# Substitutions in a nanobody designed against dUTP diphosphatase

The target was dUTP diphosphatase.

Target sequence: MMKIKVKEIRPGSLPERHGDWVDLKAGLTVKYNKGDFVMIPLGVAMRLPQGYEGHLLPRSSTFKKYGVLLVNGTGIIDNAYAGNGDEWHFPVFATRDGVIRKGERIAQFRAVPVMKSVKFSLVSDLDGPNRGGFGSTGR

Starting nanobody, numbered sequentially along the chain: EVQLVESGGGLVQAGGSLRLSCAASGSISNGFWMGWYRQAPGKQRVVVASISSGGLTFYSNSVKGRFTISRDNAKNTVYLQMNSLKPEDTAVYYCWLLTHRMNIYWGQGTQVTVSS

The predicted pose of the binder on its target:
Amino acid sequence: MMKIKVKEIRPGSLPERHGDWVDLKAGLTVKYNKGDFVMIPLGVAMRLPQGYEGHLLPRSSTFKKYGVLLVNGTGIIDNAYAGNGDEWHFPVFATRDGVIRKGERIAQFRAVPVMKSVKFSLVSDLDGPNRGGFGSTGR
Amino acid sequence: EVQLVESGGGLVQAGGSLRLSCAASGSISNGFWMGWYRQAPGKQRVVVASISSGGLTFYSNSVKGRFTISRDNAKNTVYLQMNSLKPEDTAVYYCWLLTHRMNIYWGQGTQVTVSS
């Protein structure tokens, strides 16, 4: 079992495990206008196990309910971002006016092992047949 | 680590101008956002303006047309030119930096006071 130390910076912000991901809540109510860039605090600071980083995404309902898009698509929270003041945030671009109320589950995350060092070997040929894709002849 | 050093705050009369600066130093990767939040006494910290490394800007409705955010990527410094200041602009202004890995660093804040 993985243990994650959590500091509840804002009351009622403890993460909730739902299936394979952990849900994160808005730490306070945020009103926004179309075109706004806002950083929604998630009310927690966390220390992931050594060798892990956090991957933060919107929930599947987030855009439908709130009209906000996570900037950069996926949030990567470094292992070292683990101090008492290192509150996790959900930075979003608003596609319409709206409100996200404190306690609403707007984001989710997983703790993922950091990738090992990578060395690229440049080749002219990958030595195999094409797998194909959508609309291809396939194999 | 990233350190943020703000300067340029102070006392100014309504209608006046101030220019805030925030220099970032330390282990800084490319592709980061910088900006400003402010906090009036007894209020929550709210967005003022932000700017991407590529120069994309956002402003809260309360400051559009009066404030201009800019950055000097060579110096890792963000500026906030504040014109037509109003008493409701009185707040502690916090510089922030959001990395491409979603880490947020905050400055210590600089007081801006606008007298009527």

Every structure and binding outcome reported here came from prediction rather than measurement.

## Mutant 1

Relative to the starting design, which was the first baseline, His100→Gln and Met102→Leu in CDR3 made the nanobody a far poorer predicted binder. His100 had only grazed target Asn72, whereas Gln100 hydrogen-bonded to it through the binder's backbone. Leu102 lay against target Leu70, Gly75 and Pro91, as methionine had. These contacts did not explain the drop, and the baseline was kept.

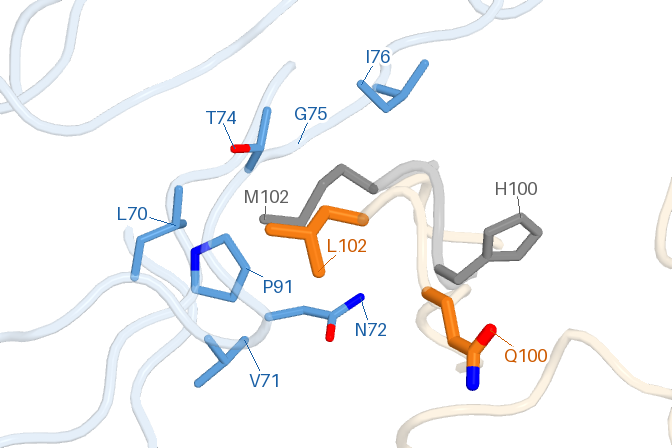
Met102→Leu and His100→Gln near target Leu70, Asn72, Gly75 and Pro91, with old side chains gray, new ones orange and target residues blue. Each close-up shows one of several predicted models, with close polar atoms joined by dashes; only those that persist from model to model count as bonds in the text.

## Mutant 2

Scoring Leu98→Asp and Ile104→Leu, both in CDR3, suggested far poorer binding. In the baseline, Leu98 rested on target Pro91, while Ile104 touched target Met39 and His89 and hydrogen-bonded through its backbone to Tyr81. The mutant could not be placed reliably on the target and was dropped. A charge beside nonpolar Pro91 was a plausible cause, although the two substitutions were not separated.

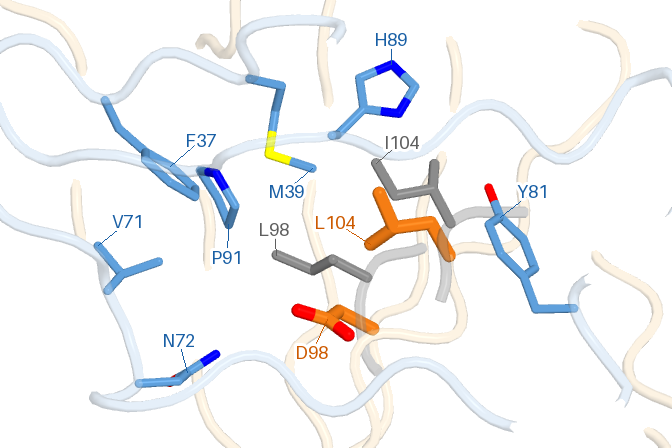
Ile104→Leu and Leu98→Asp with target Met39, Tyr81, His89 and Pro91.

## Mutant 3

By the model's reckoning, the CDR1 mutant carrying Gly31→Ile and Phe32→Asn was a stronger binder than the baseline. Position 31 had no consistent target contact before or after, and Asn32 gained only a glancing one with target Asn72. Elsewhere, binder Asn103 lost its hydrogen bond and packing with target Asp78, and binder Ile104 lost contact with target Met39. The contacts did not account for the gain. Both substitutions were carried forward.

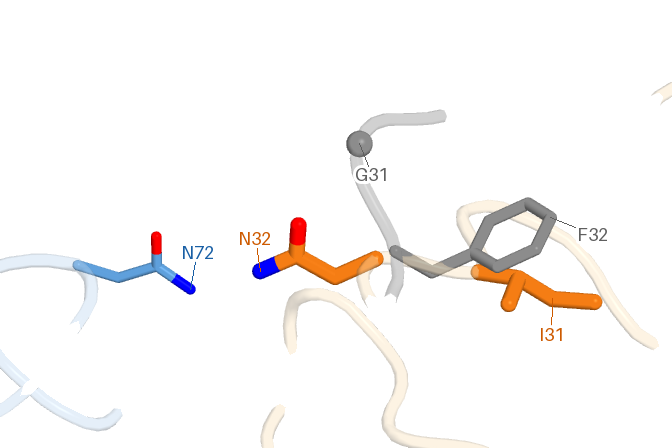
Phe32→Asn and Gly31→Ile with target Asn72.

## Mutant 4

Compared with the baseline, Phe58→Ile in CDR2 and Asn103→Ser in CDR3 gave a better predicted binder. Ile58 kept the phenylalanine's contacts with target Phe37 and Phe93 and added Asp36. Ser103 lay against target Tyr81, as asparagine had, and binder Ile104 regained target Met39. The branched side chain at 58 may have fitted the two aromatic rings more closely, but either substitution could have contributed. This mutant became the baseline.

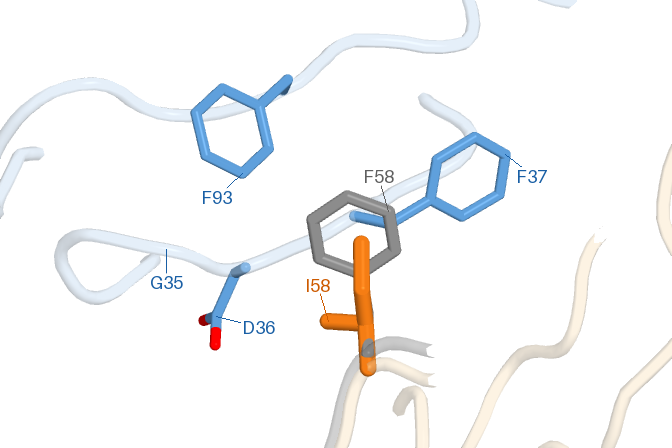
Phe58→Ile with target Asp36, Phe37 and Phe93.

## Mutant 5

Scoring the CDR3 pair Ser103→Tyr and Ile104→Phe suggested essentially unchanged binding. Tyr103 kept target Tyr81 and added packing and a hydrogen bond with Asp78. Phe104 retained target Met39 and His89, and its backbone bonded to Tyr81. In the binder's framework, Asn61 lost target Asn33, and Val47 shifted from target Val38 to Phe37. Gains and losses may have cancelled, and the baseline stood.

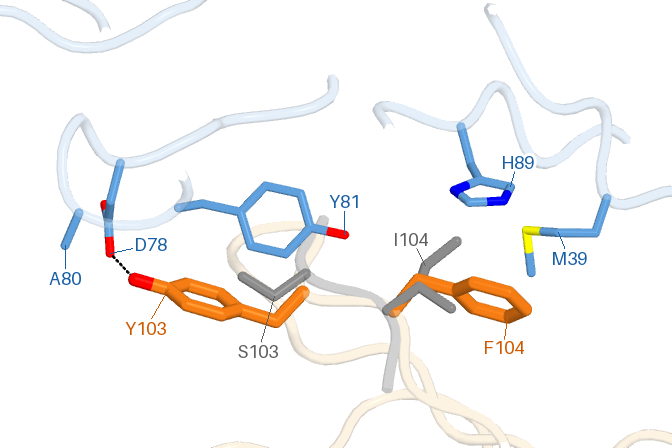
Ile104→Phe and Ser103→Tyr with target Met39, Asp78, Tyr81 and His89.

## Mutant 6

The model judged the mutant with Tyr59→His in CDR2 and Arg101→Tyr in CDR3 about as good a binder as the baseline. Position 59 only brushed target Asp36 in either form. Tyr101 gave up the arginine's salt bridges to target Glu53 and Asp78, but still lay against Ile76 and Asp78 and formed a backbone-to-backbone hydrogen bond with the latter. The positive charge therefore appeared replaceable. Neither substitution was adopted.

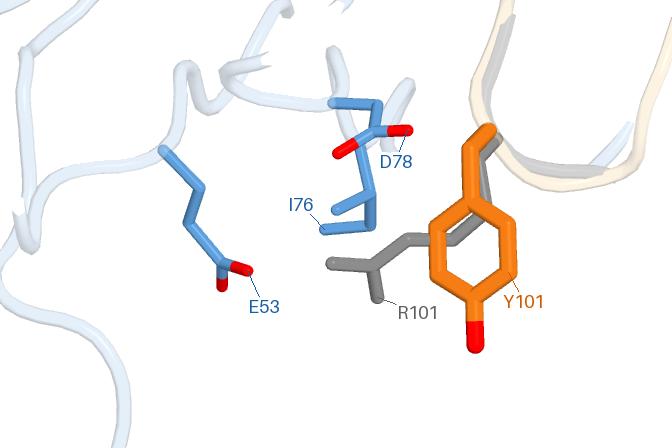
Arg101→Tyr with target Glu53, Ile76 and Asp78.

## Mutant 7

Relative to the baseline, Trp96→Val and Ser103→Gln in CDR3 weakened predicted binding. Trp96 had spanned target Phe37 and Met39, but valine reached only Met39, and binder Trp106 lost its own contact with that methionine. Gln103 touched target Tyr81, as serine had. Thinner hydrophobic packing after removal of the indole ring seemed the likelier cause. The baseline was retained.

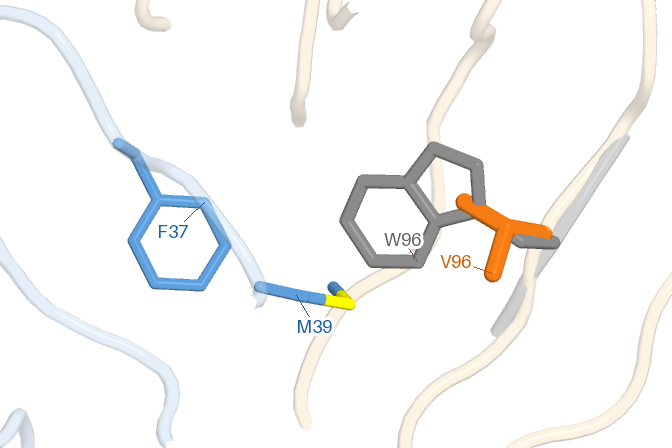
Trp96→Val with target Phe37 and Met39.

## Mutant 8

Scoring Ile58→Pro in CDR2 with Leu98→Phe in CDR3 pointed to poorer binding. Pro58 kept target Phe37 but lost Asp36 and Phe93, while Phe98 contacted target Pro91, as leucine had. Proline may have covered too little surface or strained the local backbone, though the bulkier ring at 98 could also have been costly. The pair was set aside.

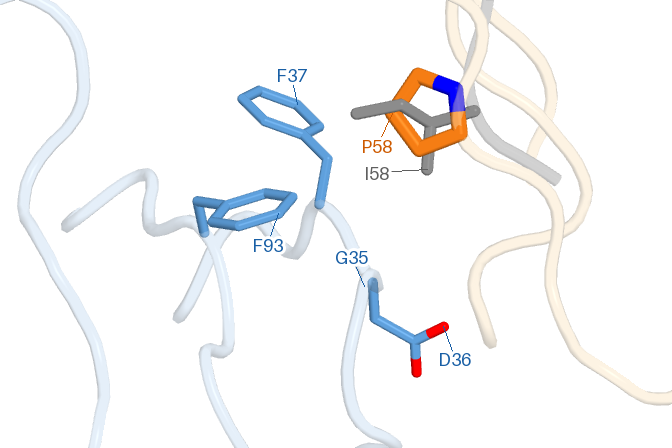
Ile58→Pro with target Asp36, Phe37 and Phe93.

## Mutant 9

In the model's estimate, the CDR3 mutant with Arg101→Pro and Ile104→Pro was a much weaker binder than the baseline. Pro101 lost both salt bridges and touched only target Ile76, and Pro104 exchanged target Met39 and His89 for Tyr81. Contacts shifted elsewhere too, including loss of the hydrogen bond between binder Asn61 and target Asn33. Proline restricts the backbone and lacks an amide hydrogen, so the pair probably reshaped the loop. The baseline stayed.

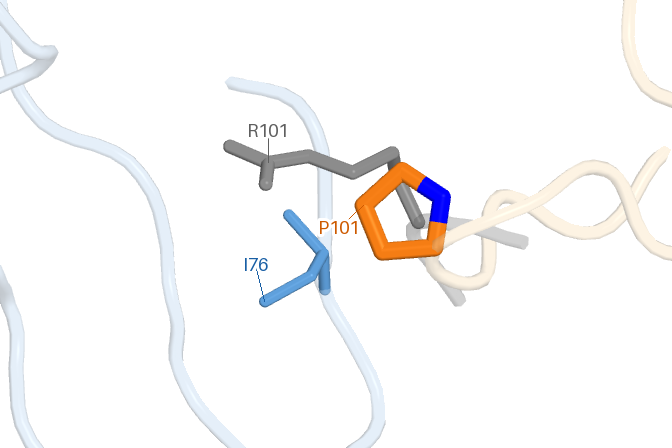
Arg101→Pro with target Ile76, the old binder superimposed on the new pose.

## Mutant 10

Against the baseline, Ile58→Glu in CDR2 and His100→Ser in CDR3 produced a far poorer predicted binder. Ile58 had covered target Asp36, Phe37 and Phe93, whereas His100 had only skimmed target Asn72 and Ile76. No dependable bound arrangement emerged, and the mutant was discarded. A carboxylate at 58 may have been repelled by Asp36 and poorly accommodated beside the two rings.

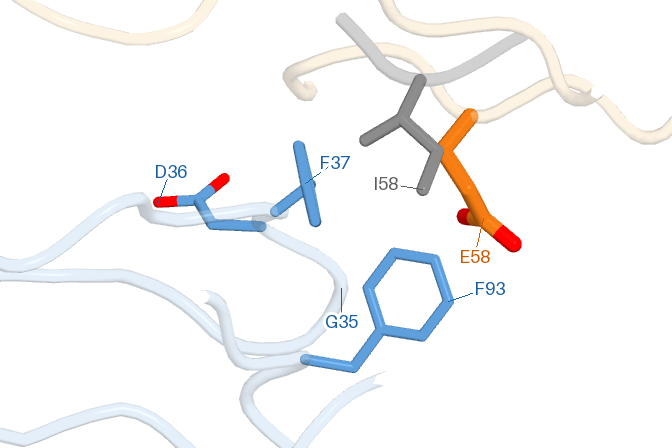
Ile58→Glu with target Asp36, Phe37 and Phe93.

## Mutant 11

Scoring Ser50→Asp and Ile58→Leu, both in CDR2, suggested much poorer binding. Asp50 sat against target Phe37, as serine had, and Leu58 kept Phe37 but lost target Asp36 and Phe93. The binder's framework also lost target Val38 and Asn33, although binder Met102 gained a main-chain hydrogen bond with target Ile76. Both a charge against an aromatic ring and the altered branching at 58 may have hurt. Neither was kept.

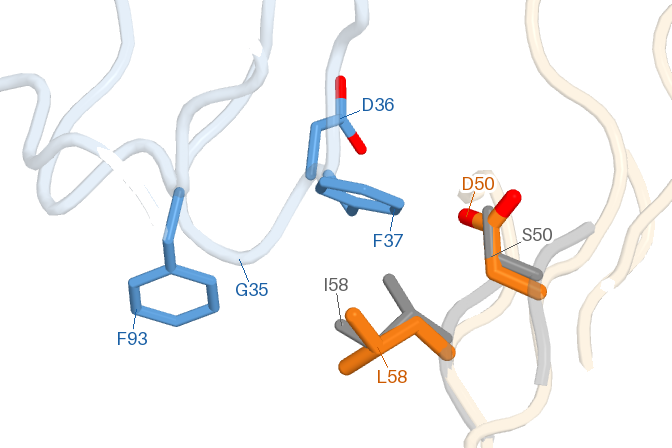
Ile58→Leu and Ser50→Asp with target Asp36, Phe37 and Phe93.

## Mutant 12

By the model's reckoning, the mutant with Ser50→Ile in CDR2 and Met102→Glu in CDR3 bound far more weakly than the baseline. Ser50 had adjoined target Phe37, and Met102 had nestled among target Gly75, Ile76, Ile77 and Pro91. The mutant's placement was too uncertain to assign contacts. Burying glutamate in that nonpolar patch was probably unfavorable, and isoleucine may have crowded Phe37. The baseline was unchanged.

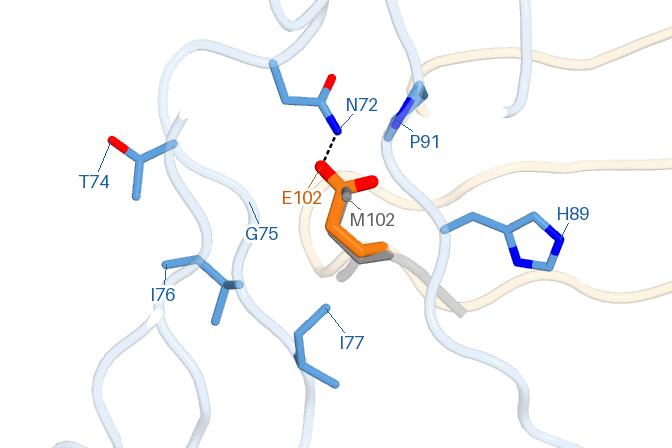
Met102→Glu with target Gly75, Ile76, Ile77 and Pro91.

## Mutant 13

Relative to the baseline, Ser103→Ala and Ile104→Val in CDR3 made the nanobody a better predicted binder. Ala103 remained against target Tyr81. Val104 kept target Met39 and His89 and gained a hydrogen bond from its backbone to Tyr81. Meanwhile, binder Tyr37 lost its packing with target Met39, and binder Asn61 lost target Asn33. The smaller side chains may have let the loop settle better; the new bond alone was an incomplete explanation, since mutant 5 also had it. This mutant became the baseline.

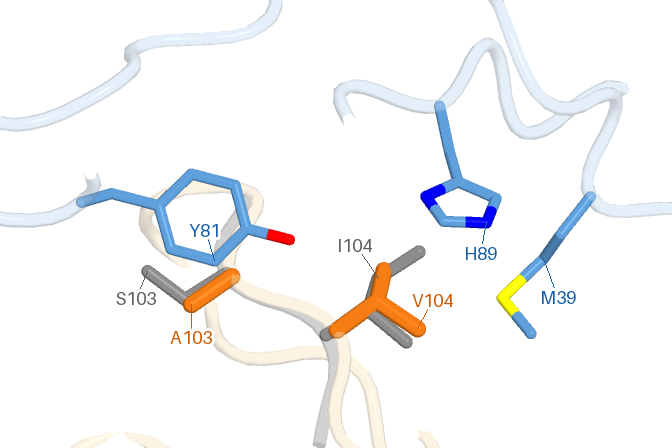
Ile104→Val and Ser103→Ala with target Met39, Tyr81 and His89.

## Mutant 14

Scoring Asn32→Gln in CDR1 with Val104→Ala in CDR3 indicated roughly unchanged binding. Gln32 turned a marginal contact with target Asn72 into a hydrogen bond. Ala104 lost target Met39 but kept His89 and the backbone bond to Tyr81. New contacts elsewhere, including binder Leu98 with target Met39 and a hydrogen bond between binder Trp106 and target His89, may have compensated. The baseline was retained.

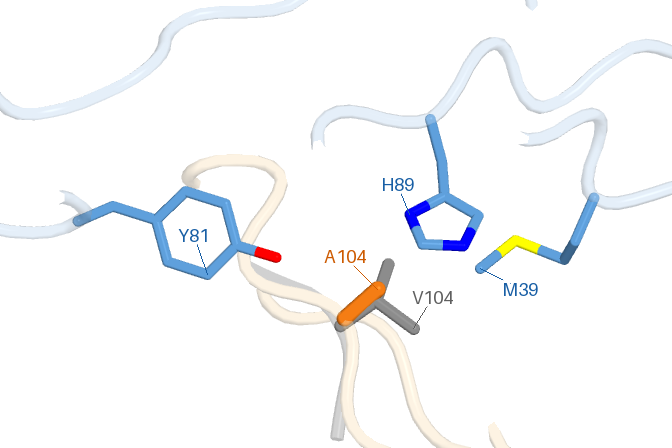
Val104→Ala with target Met39, Tyr81 and His89.

## Mutant 15

The model rated the CDR3 mutant with Trp96→Leu and Leu98→Trp a weaker binder than the baseline. Leu96 kept target Met39 but lost Phe37, while Trp98 extended beyond target Pro91 to Phe37, Met39 and Val71. Binder Ile58 lost target Asp36 and Phe93. Despite its wider reach, the relocated indole apparently did not replace the one at 96 and may have displaced CDR2. The exchange was not adopted.

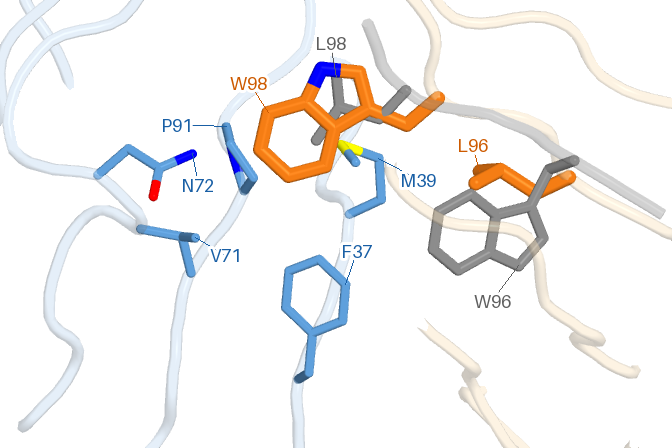
Leu98→Trp and Trp96→Leu with target Phe37, Met39, Val71 and Pro91.

## Mutant 16

Compared with the baseline, Leu98→Ile and Arg101→Ile in CDR3 gave a far poorer predicted binder. Ile98 kept target Pro91 and added Met39. Ile101 still touched target Asp78 but lost Ile76 and both salt bridges. Because tyrosine had been tolerated at 101, lost charge alone was an unlikely cause; isoleucine also lacked the tyrosine's Ile76 contact and backbone bond. A cost at 98 could not be excluded, and the baseline stood.

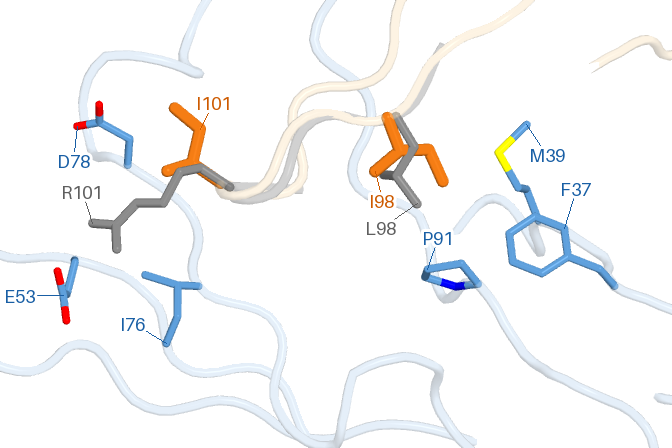
Arg101→Ile and Leu98→Ile with target Met39, Glu53, Ile76, Asp78 and Pro91.

## Mutant 17

Scoring Ile58→Phe and Tyr59→Gly in CDR2 suggested poorer binding. The restored Phe58 touched target Phe37 and Phe93 but not Asp36, which position 59 continued to graze. The result was consistent with a preference for isoleucine at 58, although glycine could also have loosened the backbone. Neither substitution was carried forward.

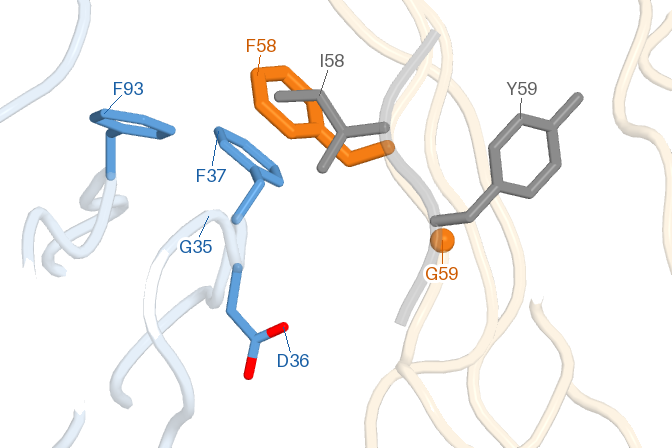
Ile58→Phe and Tyr59→Gly with target Asp36, Phe37 and Phe93.

## Mutant 18

As modelled, the mutant with Ser50→Asn in CDR2 and Leu98→Phe in CDR3 was a weaker binder than the baseline. Asn50 stayed against target Phe37 and added a hydrogen bond to its backbone. Phe98 kept target Pro91 and reached Met39, which binder Trp106 no longer touched. The larger side chains may have disturbed the existing packing. Phe98 had also appeared in mutant 8, but was never tested alone. The baseline was kept.

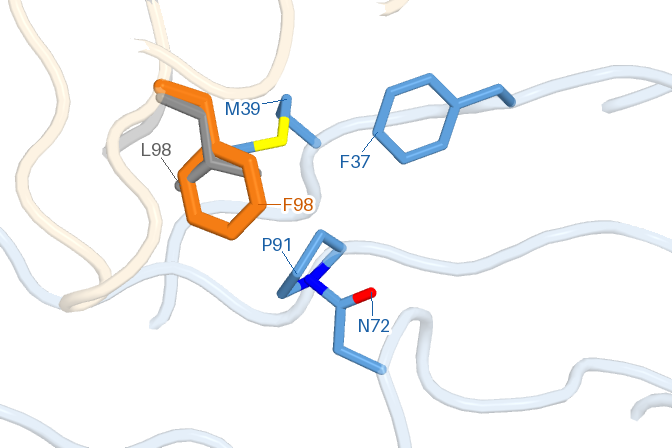
Leu98→Phe with target Phe37, Met39 and Pro91.

## Final design

Mutant 13 was the best design overall and was predicted to bind far better than the starting nanobody. It differed from the start by Gly31→Ile, Phe32→Asn, Phe58→Ile, Asn103→Ala and Ile104→Val, and its interface was modelled with confidence.

Final sequence: EVQLVESGGGLVQAGGSLRLSCAASGSISNINWMGWYRQAPGKQRVVVASISSGGLTIYSNSVKGRFTISRDNAKNTVYLQMNSLKPEDTAVYYCWLLTHRMAVYWGQGTQVTVSS

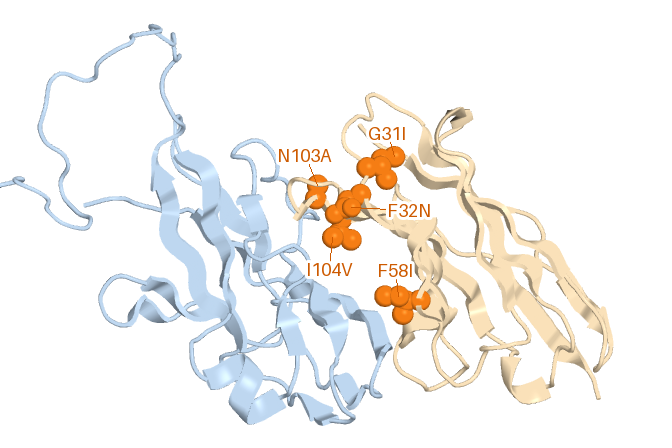
The final complex, with the target pale blue, the binder pale orange and side chains that differ from the start as orange spheres.

## What the predictions favored

The predictions favored close, largely hydrophobic packing around the target strand bearing Phe37 and Met39. Binder Trp33, Ser50, Ile58 and Trp96 surrounded Phe37. Binder Trp96, Val104 and Trp106 covered Met39, and binder Tyr37 hydrogen-bonded to its backbone. Because substitutions came in pairs, individual preferences remained inferences: a small, neutral residue at binder position 50, isoleucine at 58, a large aromatic at 96 and leucine at 98.

Further along CDR3, the predictions favored methionine at 102, against target Gly75, Ile76, Ile77 and Pro91. Position 101 appeared to need a long side chain reaching target Ile76 and Asp78, with arginine or tyrosine both serving. Positions 103 and 104 accepted a range of sizes, but compact alanine and valine did best. Ile31 and Asn32 were favored together in CDR1 without a clear structural reason.

Predicted binding fell steeply in every mutant that placed an acidic residue at 50, 58, 98 or 102. It also fell in those that introduced proline, removed Trp96 or enlarged Leu98, and added contacts or hydrogen bonds were no assurance of a better prediction.